The target is the FAD assembly factor SdhE from Candidatus Glomeribacter gigasporarum.

Target sequence (residues unprefixed): MGFIILIMPHLFTSSLRLLELRRLRWRARRGRLENDLIFERFFSRYETALDGSDIEILRRILALSDDVLSNILLMRIHPEGEWATPEMMRMWARLRSV

Starting antibody Fv (heavy chain H:, light chain L:, each numbered sequentially): VH: QVQLQESGPGLVKPSETLSLTCTVSGGSISNRYQKWGWIRQPPGKGLEWIGSIESSGSTNYNPSLKSRVTISVDTSKNQFSLKMNSMTAADTAVYYCARSDFKLVMPGLIEDENALEYWGQGTLVTVSS VL: QSALTQPPSVSGAPGQRVAISCTGSSANDGLRVYVHWYQQLPRTAPKLLIYGDDKRPSGVPDRFSGSQSGTSASLVITGLQPEDEADYFCQSVESSNDALVFGTGTKVTVL

Structure prediction before any mutation:
């Protein structure tokens, strides 16, 4: 069991990424219905397209309070600097599209 | 204490261009956490937003007026200005300048509430032949 | 873009409660952003009275309060006083183009 993990890191990485996505999906259920619905649609639409950098971006986004996150998605709060990198803005666009 | 004061002609002939200036005192017009706007009110009527400008030079205009409005900033004089082309009698109004503030929520996240906390006294502009 | 709808006038006796509604032409878009309220005394500039739906700037008495429920916003004046006789405007933002939109205005008369 451990030997297989060491020999085939790309397969283990794919399984680990799927496990991480399922954990993020669970954490995205935070109790505000509007946000919960957005994340449910987001994962349903994009889950298979997300890579490791997308997972790290989502971890940062899910660390925001429900109020801040909701206000960004509603266009009340505007991202700048590190919250508005090209990769981050693509993620905001995906979240706002669902 | 921030104060805004409108200045410009009180009378404009039809088809001519209105040019108004708002002088800002007690603060800097170059502050990136502030937005500067123009609002008008025909006598006895409601308020109409004309447009706004940010310190970056970014402008936003009322779609119904956009084709004839230009808002600009002169940082050396701590002023911002309104030009409105092709004036008609329907443009007779009190013109106000105003400021709204962005709020810093955390580094890299700013909130734009679009609340106009500071207003000038207003200047009446009459369009007549 | 359409103005926010307010009743043209409301009235009350001193000490009474009056309420002013503010409704958007598009309930889904117009009420997902903040609503602000302005008081305009005769021959003066508007003054910010309530911002961010329900917050009072320093110096505004607590008899003024605001609220928003999904489709509309409301300004409430309790303990109505003669100096409250003024025009009141709501204001929000059109989400599609970020243009500021004012309400049609409400004249409050103190009887």
């Amino acid at each position: 069991m451990g030997f297989i993990i060491l020999i085939m890191p790309h397969l283990f990485t794919s399984s680990l990424r799927l496990l991480e996505l399922r954990r993020l999906r669970w954490r995205a259920r935070r109790g505000r219905l509007e946000n919960d619905l957005i994340f449910e649609r987001f994962f349903s639409r994009y889950e298979t397209a997300l890579d490791g950098s997308d997972i790290e971006i989502l971890r940062r986004i899910l660390a925001l309070s429900d109020d801040v996150l909701s206000n960004i998605l509603l266009m009340r709060i505007h991202p700048e600097g590190e919250w508005a990198t090209p990769e981050m803005m693509r993620m905001w666009a995906r979240l706002r599209s669902v | 204490q921030v104060q805004l004061q409108e200045s410009g002609p009180g009378l404009v002939k039809p088809s001519e261009t209105l040019s108004l200036t708002c002088t800002v005192s007690g603060g800097s017009i170059s502050n990136r956490y502030q937005k500067w706007g123009w609002i008008r009110q025909p006598p006895g009527k409601g308020l109409e937003w004309i447009g706004s400008i940010e310190s970056s030079g970014s402008t936003n205009y009322n779609p119904s007026l956009k084709s004839r409005v230009t808002i600009s900033v002169d940082t050396s004089k701590n002023q911002f200005s309104l030009k409105m082309n092709s004036m008609t009698a329907a443009d007779t109004a009190v013109y106000y300048c105003a400021r709204s503030d962005f709020k810093l929520v955390m580094p890299g996240l700013i909130e734009d509430e679009n609340a106009l906390e500071y207003w000038g006294q207003g200047t009446l502009v009459t369009v007549s032949s | 873009q359409s103005a926010l709808t307010q009743p043209p006038s409301v009235s009350g006796a001193p000490g009474q409660r009056v309420a002013i509604s503010c409704t958007g032409s598009s309930a889904n878009d117009g009420l997902r952003v903040y609503v602000h309220w302005y008081q305009q005394l005769p021959r003066t500039a508007p003054k910010l009275l309530i911002y961010g739906d329900d917050k009072r700037p320093s110096g505004v008495p607590d008899r003024f309060s605001g609220s928003q429920s999904g489709t509309s916003a409301s300004l409430v004046i309790t303990g109505l006083q003669p100096e409250d006789e003024a025009d009141y405007f709501c204001q929000s933002v059109e989400s599609s183009n970020d243009a500021l939109v004012f309400g049609t205005g409400t004249k409050v008369t103190v009887l």

All structures and binding effects described here are inferred by computation rather than measured.

## Mutant 1

H:I110A shortens a CDR-H3 residue that rests against E80 and shares a backbone hydrogen bond with H78, while L:S96I changes a residue without steady target contact. The mutant scores far below the starting design, which remains the incumbent. It cannot be placed reliably on the target; lost packing against E80 is one possible cause.

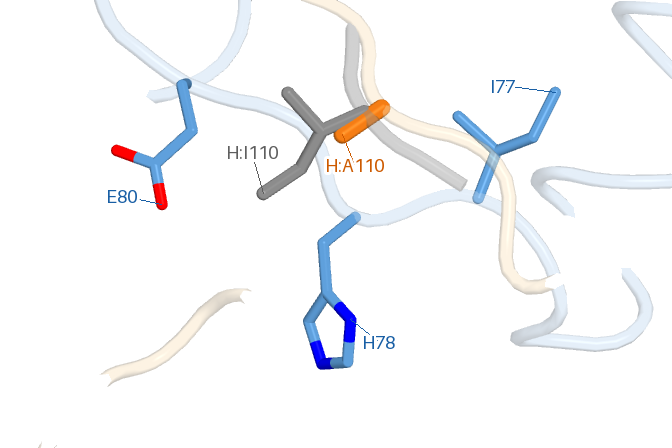
H:I110A near I77, H78 and E80, with the old side chain gray, the new one orange and target residues blue. Here and below, any dashes link polar atoms that lie close in one sampled model; the text goes by what most predictions agree on, which may be fewer bonds.

## Mutant 2

H:I110N makes the same isoleucine polar, and L:R32Q replaces an arginine that touches L74 and makes a backbone hydrogen bond to R76. The pair is computed to be strongly unfavorable. No dependable complex emerges. Asparagine may support backbone pairing less well than isoleucine, but either mutation could be responsible.

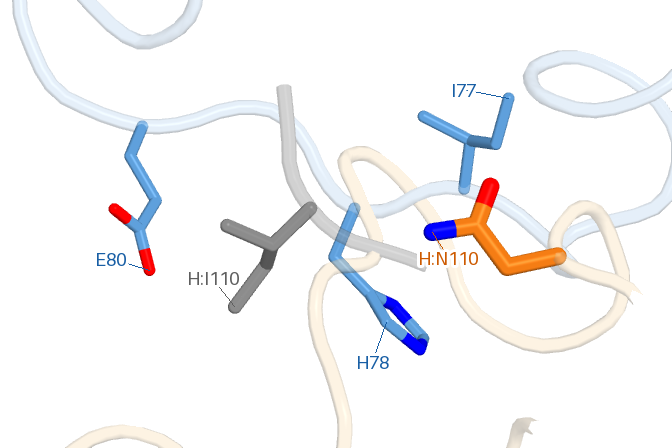
H:I110N overlaid on the incumbent's pose, near I77, H78 and E80.

## Mutant 3

H:V105F enlarges a CDR-H3 valine that lies against I77. This single mutation scores far below the incumbent. The binding mode becomes uncertain, plausibly because the space beside I77 fits a small aliphatic group but not an aromatic ring.

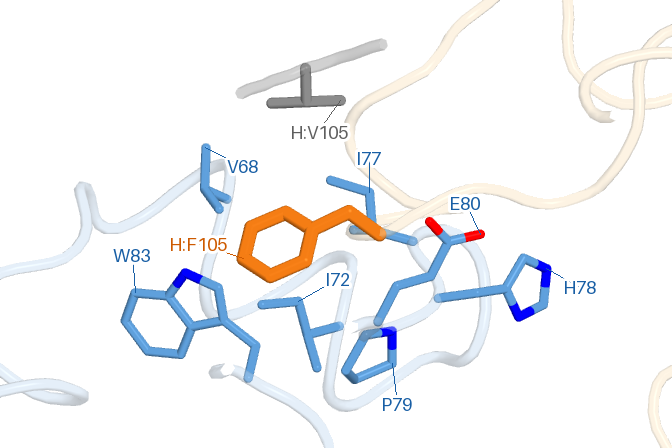
H:V105F overlaid on the incumbent's pose, near I72, I77 and W83.

## Mutant 4

L:L100W puts tryptophan at a CDR-L3 position with no persistent target contact. It is computed to be favorable and becomes the incumbent. The tryptophan makes no steady contact either, so contacts do not explain the gain; it may support neighboring loops.

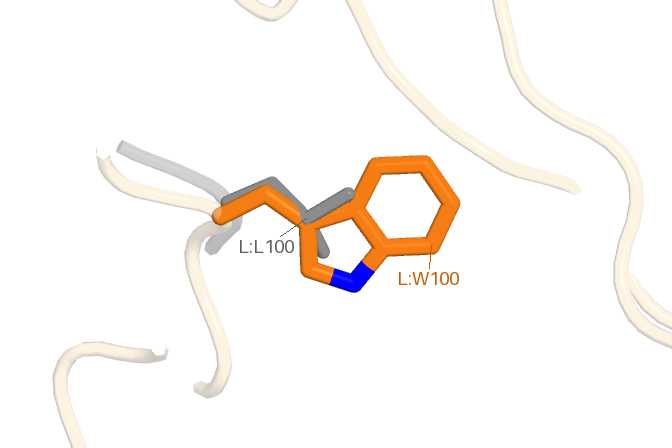
L:L100W, with no target residue close enough to draw.

## Mutant 5

H:G108P replaces a glycine whose backbone bonds to that of E80. H:L109S replaces a leucine nestled among I72, I77, P79 and W83. Together they score far below the incumbent, with no trustworthy placement. Either could be costly: proline restricts the backbone and lacks an amide hydrogen, while serine is too small and polar to cover a hydrophobic patch.

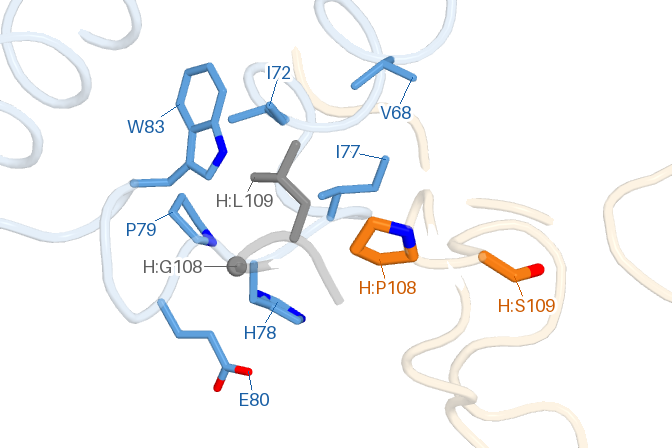
H:G108P and H:L109S overlaid on the incumbent's pose, near I72, I77, P79, E80 and W83.

## Mutant 6

H:P107L, H:D112Y and L:Y34T come together. H:P107 grazes W83, H:D112 pairs with the R76 backbone and leans on H78, and L:Y34 lies against R76. The combination is computed to be highly unfavorable. Its contacts are unresolved, though removing the aromatic surface beside R76 may contribute.

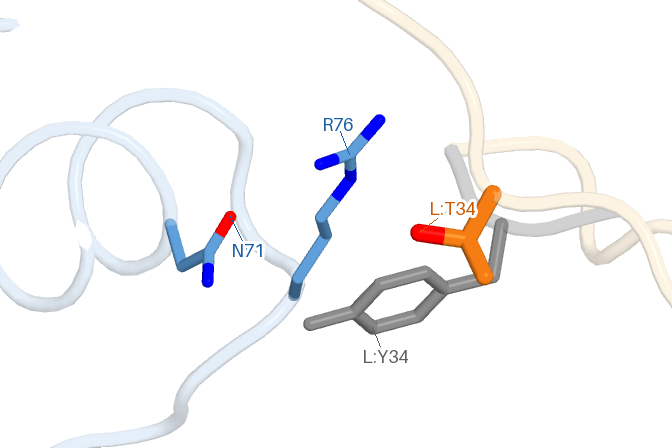
L:Y34T overlaid on the incumbent's pose, near N71 and R76.

## Mutant 7

H:G108K and H:I110L alter the backbone partners of E80 and H78, and H:E111D shortens a residue touching I77. The mutant scores far below the incumbent and has no well-defined position. Even the conservative changes may matter, since leucine and aspartate favor an extended strand less than the residues they replace.

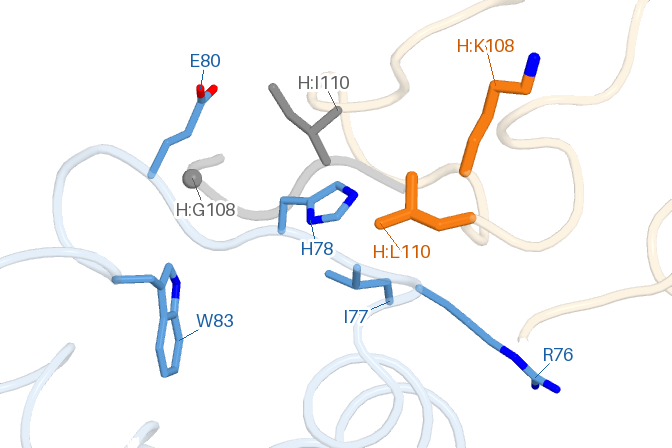
H:I110L and H:G108K overlaid on the incumbent's pose, near H78, E80 and W83.

## Mutant 8

H:E111P changes that same neighbor of I77, while L:R32G and L:V33I change CDR-L1 residues that respectively hydrogen-bond to and rest against R76. The result is computed to be strongly unfavorable. New contacts cannot be assigned; proline may distort the paired stretch of CDR-H3, or glycine may loosen CDR-L1.

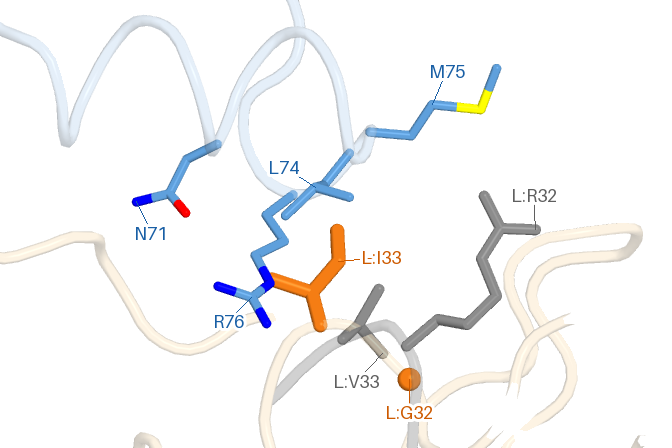
L:V33I and L:R32G overlaid on the incumbent's pose, near L74, M75 and R76.

## Mutant 9

H:I110V trims the side chain beside E80, and H:D112R reverses the charge beside H78. This mutant scores above the incumbent, and both mutations are carried forward with L:L100W. The backbone bonds to H78 and R76 persist, as does the packing. Valine keeps isoleucine's strand-favoring β-branch, and arginine may suit nearby E80, but the unchanged contacts single out neither explanation.

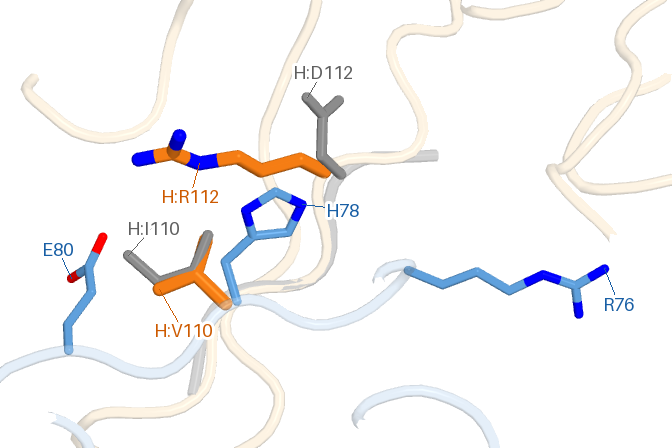
H:I110V and H:D112R near R76, H78 and E80.

## Mutant 10

H:G108Q adds a side chain to E80's backbone partner, H:R112K changes the residue contacting R76 and H78, and L:L31V alters one without steady contact. The set scores far below the incumbent, leaving the complex ill-defined. Lysine preserves the charge, so the lost flexibility of glycine is a reasonable, unproven suspect.

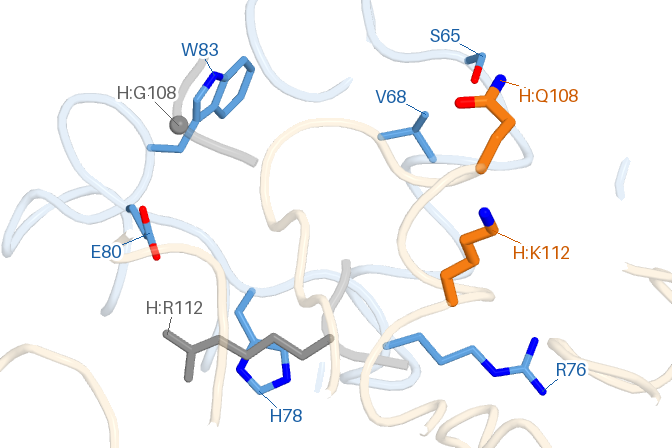
H:G108Q and H:R112K overlaid on the incumbent's pose, near R76, H78, E80 and W83.

## Mutant 11

H:R32Y replaces the CDR-H1 arginine that forms a salt bridge with E80. It comes with H:L109G at the hydrophobic patch and H:R112L beside R76 and H78. These mutations are computed to be very unfavorable. No reliable arrangement is found, perhaps because a charge pair and the leucine's packing disappear together.

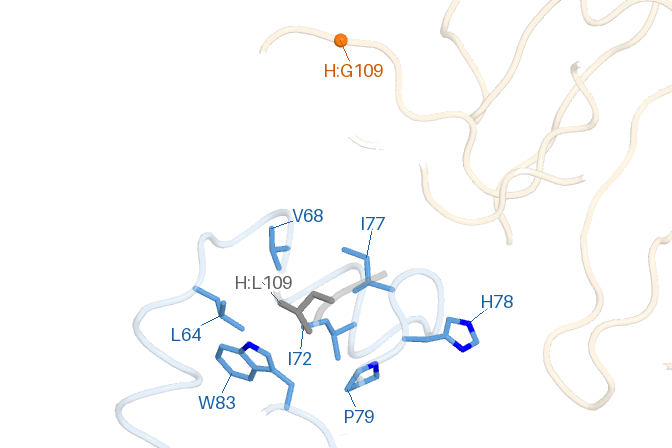
H:L109G overlaid on the incumbent's pose, near I72, I77, P79 and W83.

## Mutant 12

H:F102H and H:E113D change CDR-H3 residues without lasting target contacts, while L:D53N neutralizes a CDR-L2 aspartate salt-bridged to R76. The combination is computed to be favorable and becomes the incumbent.

H:H102 and H:D113 still make no steady contact, and L:N53 only brushes R76, so that salt bridge appears dispensable here. These contacts do not explain the gain. In the new incumbent H:R112 also forms a salt bridge with E80, which may reflect an indirect adjustment of the loop.

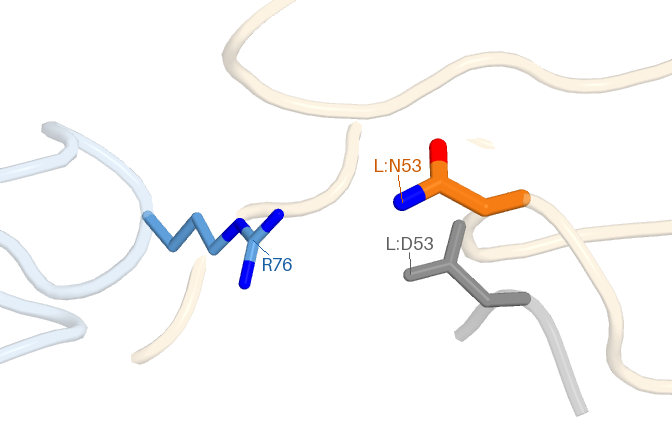
L:D53N beside R76.

## Mutant 13

H:V110A shrinks the valine that bonds to H78 and touches E80, and L:N53Y enlarges the asparagine at the edge of R76. The pair scores far below the incumbent. Alanine keeps the backbone bond but loses the E80 packing, while tyrosine still only skims R76. The lost packing and β-branch are the likelier cause, in keeping with mutant 1, although neither mutant isolates alanine.

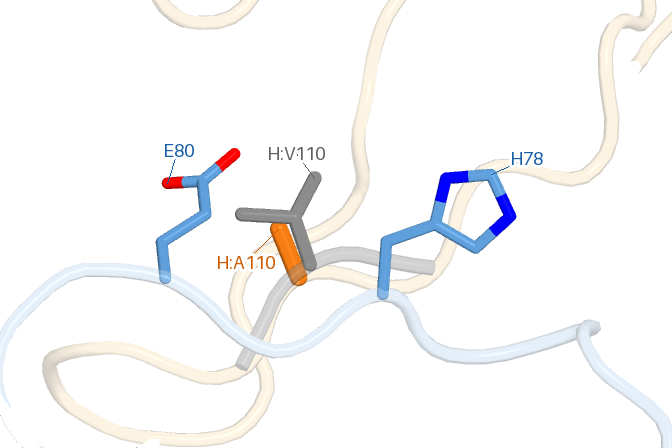
H:V110A near H78 and E80.

## Mutant 14

H:G108M and H:E111Y put large side chains on the backbone partner of E80 and the neighbor of I77. The change is computed to be strongly unfavorable, and its geometry is uncertain. Crowding is possible at either site, and H:108 may need a conformation that glycine adopts most easily.

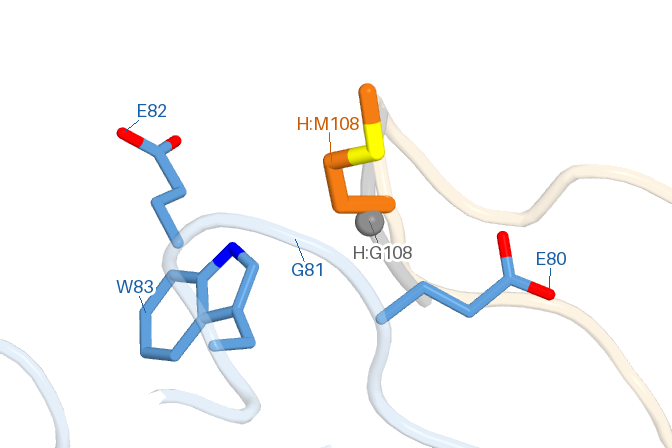
H:G108M near E80, G81, E82 and W83.

## Mutant 15

H:L109V shortens the leucine in the hydrophobic patch, and H:R112Q neutralizes the arginine contacting R76, H78 and E80. L:V33Y enlarges a residue that touches R76 and makes a backbone hydrogen bond to it. This mutant scores far below the incumbent, without a credible placement. Valine may not reach across the patch, and glutamine cannot keep the salt bridge.

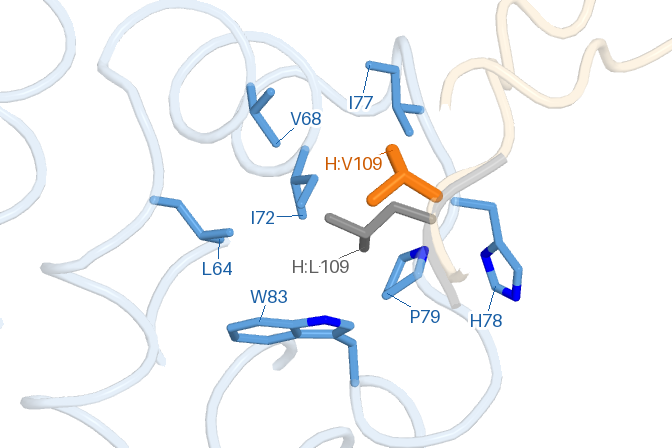
H:L109V near I72, I77, P79 and W83.

## Mutant 16

H:V110W enlarges the valine against E80, and H:R112T replaces the arginine that lies on H78 and pairs with E80's charge. The pair is computed to be highly unfavorable. Both backbone bonds survive, tryptophan touches and hydrogen-bonds to E80, and threonine hydrogen-bonds to H78. Elsewhere, H:Y33 gains a hydrogen bond to E80, L:L31 meets L74, and L:R32 makes a backbone bond to R76. These additions apparently fail to offset the loss of arginine's salt bridge and packing, or the cost of accommodating tryptophan.

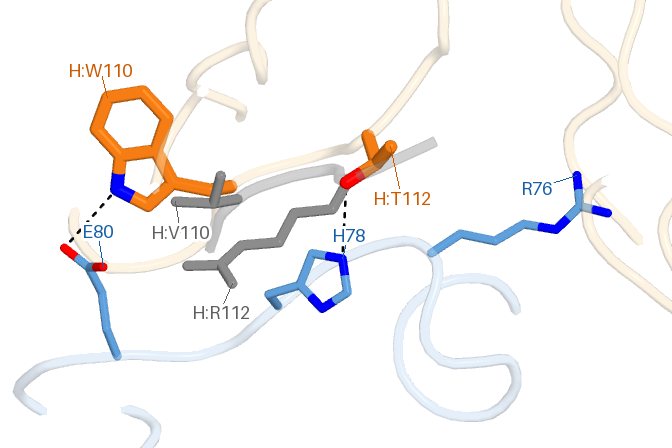
H:V110W and H:R112T near R76, H78 and E80.

## The resulting design

Mutant 12 is the best design, carrying H:F102H, H:I110V, H:D112R, H:E113D, L:D53N and L:L100W. It scores far above the start, and its interface is predicted with moderate confidence.

Final sequences: VH: QVQLQESGPGLVKPSETLSLTCTVSGGSISNRYQKWGWIRQPPGKGLEWIGSIESSGSTNYNPSLKSRVTISVDTSKNQFSLKMNSMTAADTAVYYCARSDHKLVMPGLVERDNALEYWGQGTLVTVSS VL: QSALTQPPSVSGAPGQRVAISCTGSSANDGLRVYVHWYQQLPRTAPKLLIYGNDKRPSGVPDRFSGSQSGTSASLVITGLQPEDEADYFCQSVESSNDAWVFGTGTKVTVL

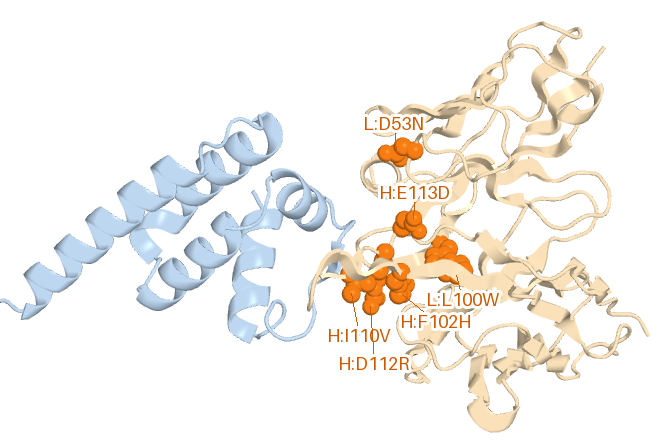
The final complex, with the target pale blue, the binder pale orange and side chains that differ from the start as orange spheres.

## What the target wants

The predictions favor a CDR-H3 that runs along the target's R76 to E80 segment, with H:108, H:110 and H:112 bonding backbone to backbone with E80, H78 and R76. They favor glycine at H:108, leucine at H:109 to cover I72, I77, P79 and W83, and β-branched valine or isoleucine at H:110. Around this core, H:V105 and H:E111 rest against I77, while H:R32 and H:R112 supply positive charge to E80. In the light chain, L:V33 and L:Y34 hold R76 without needing a salt bridge from L:53, and L:S95 touches M75.

The predictions disfavor phenylalanine at H:105. On the weaker evidence of combined mutations, they also disfavor replacing H:G108, shrinking H:L109, losing the branch at H:110, or putting proline in the paired stretch. What they reward is an intact core with adjustments around it, more than extra contacts for their own sake.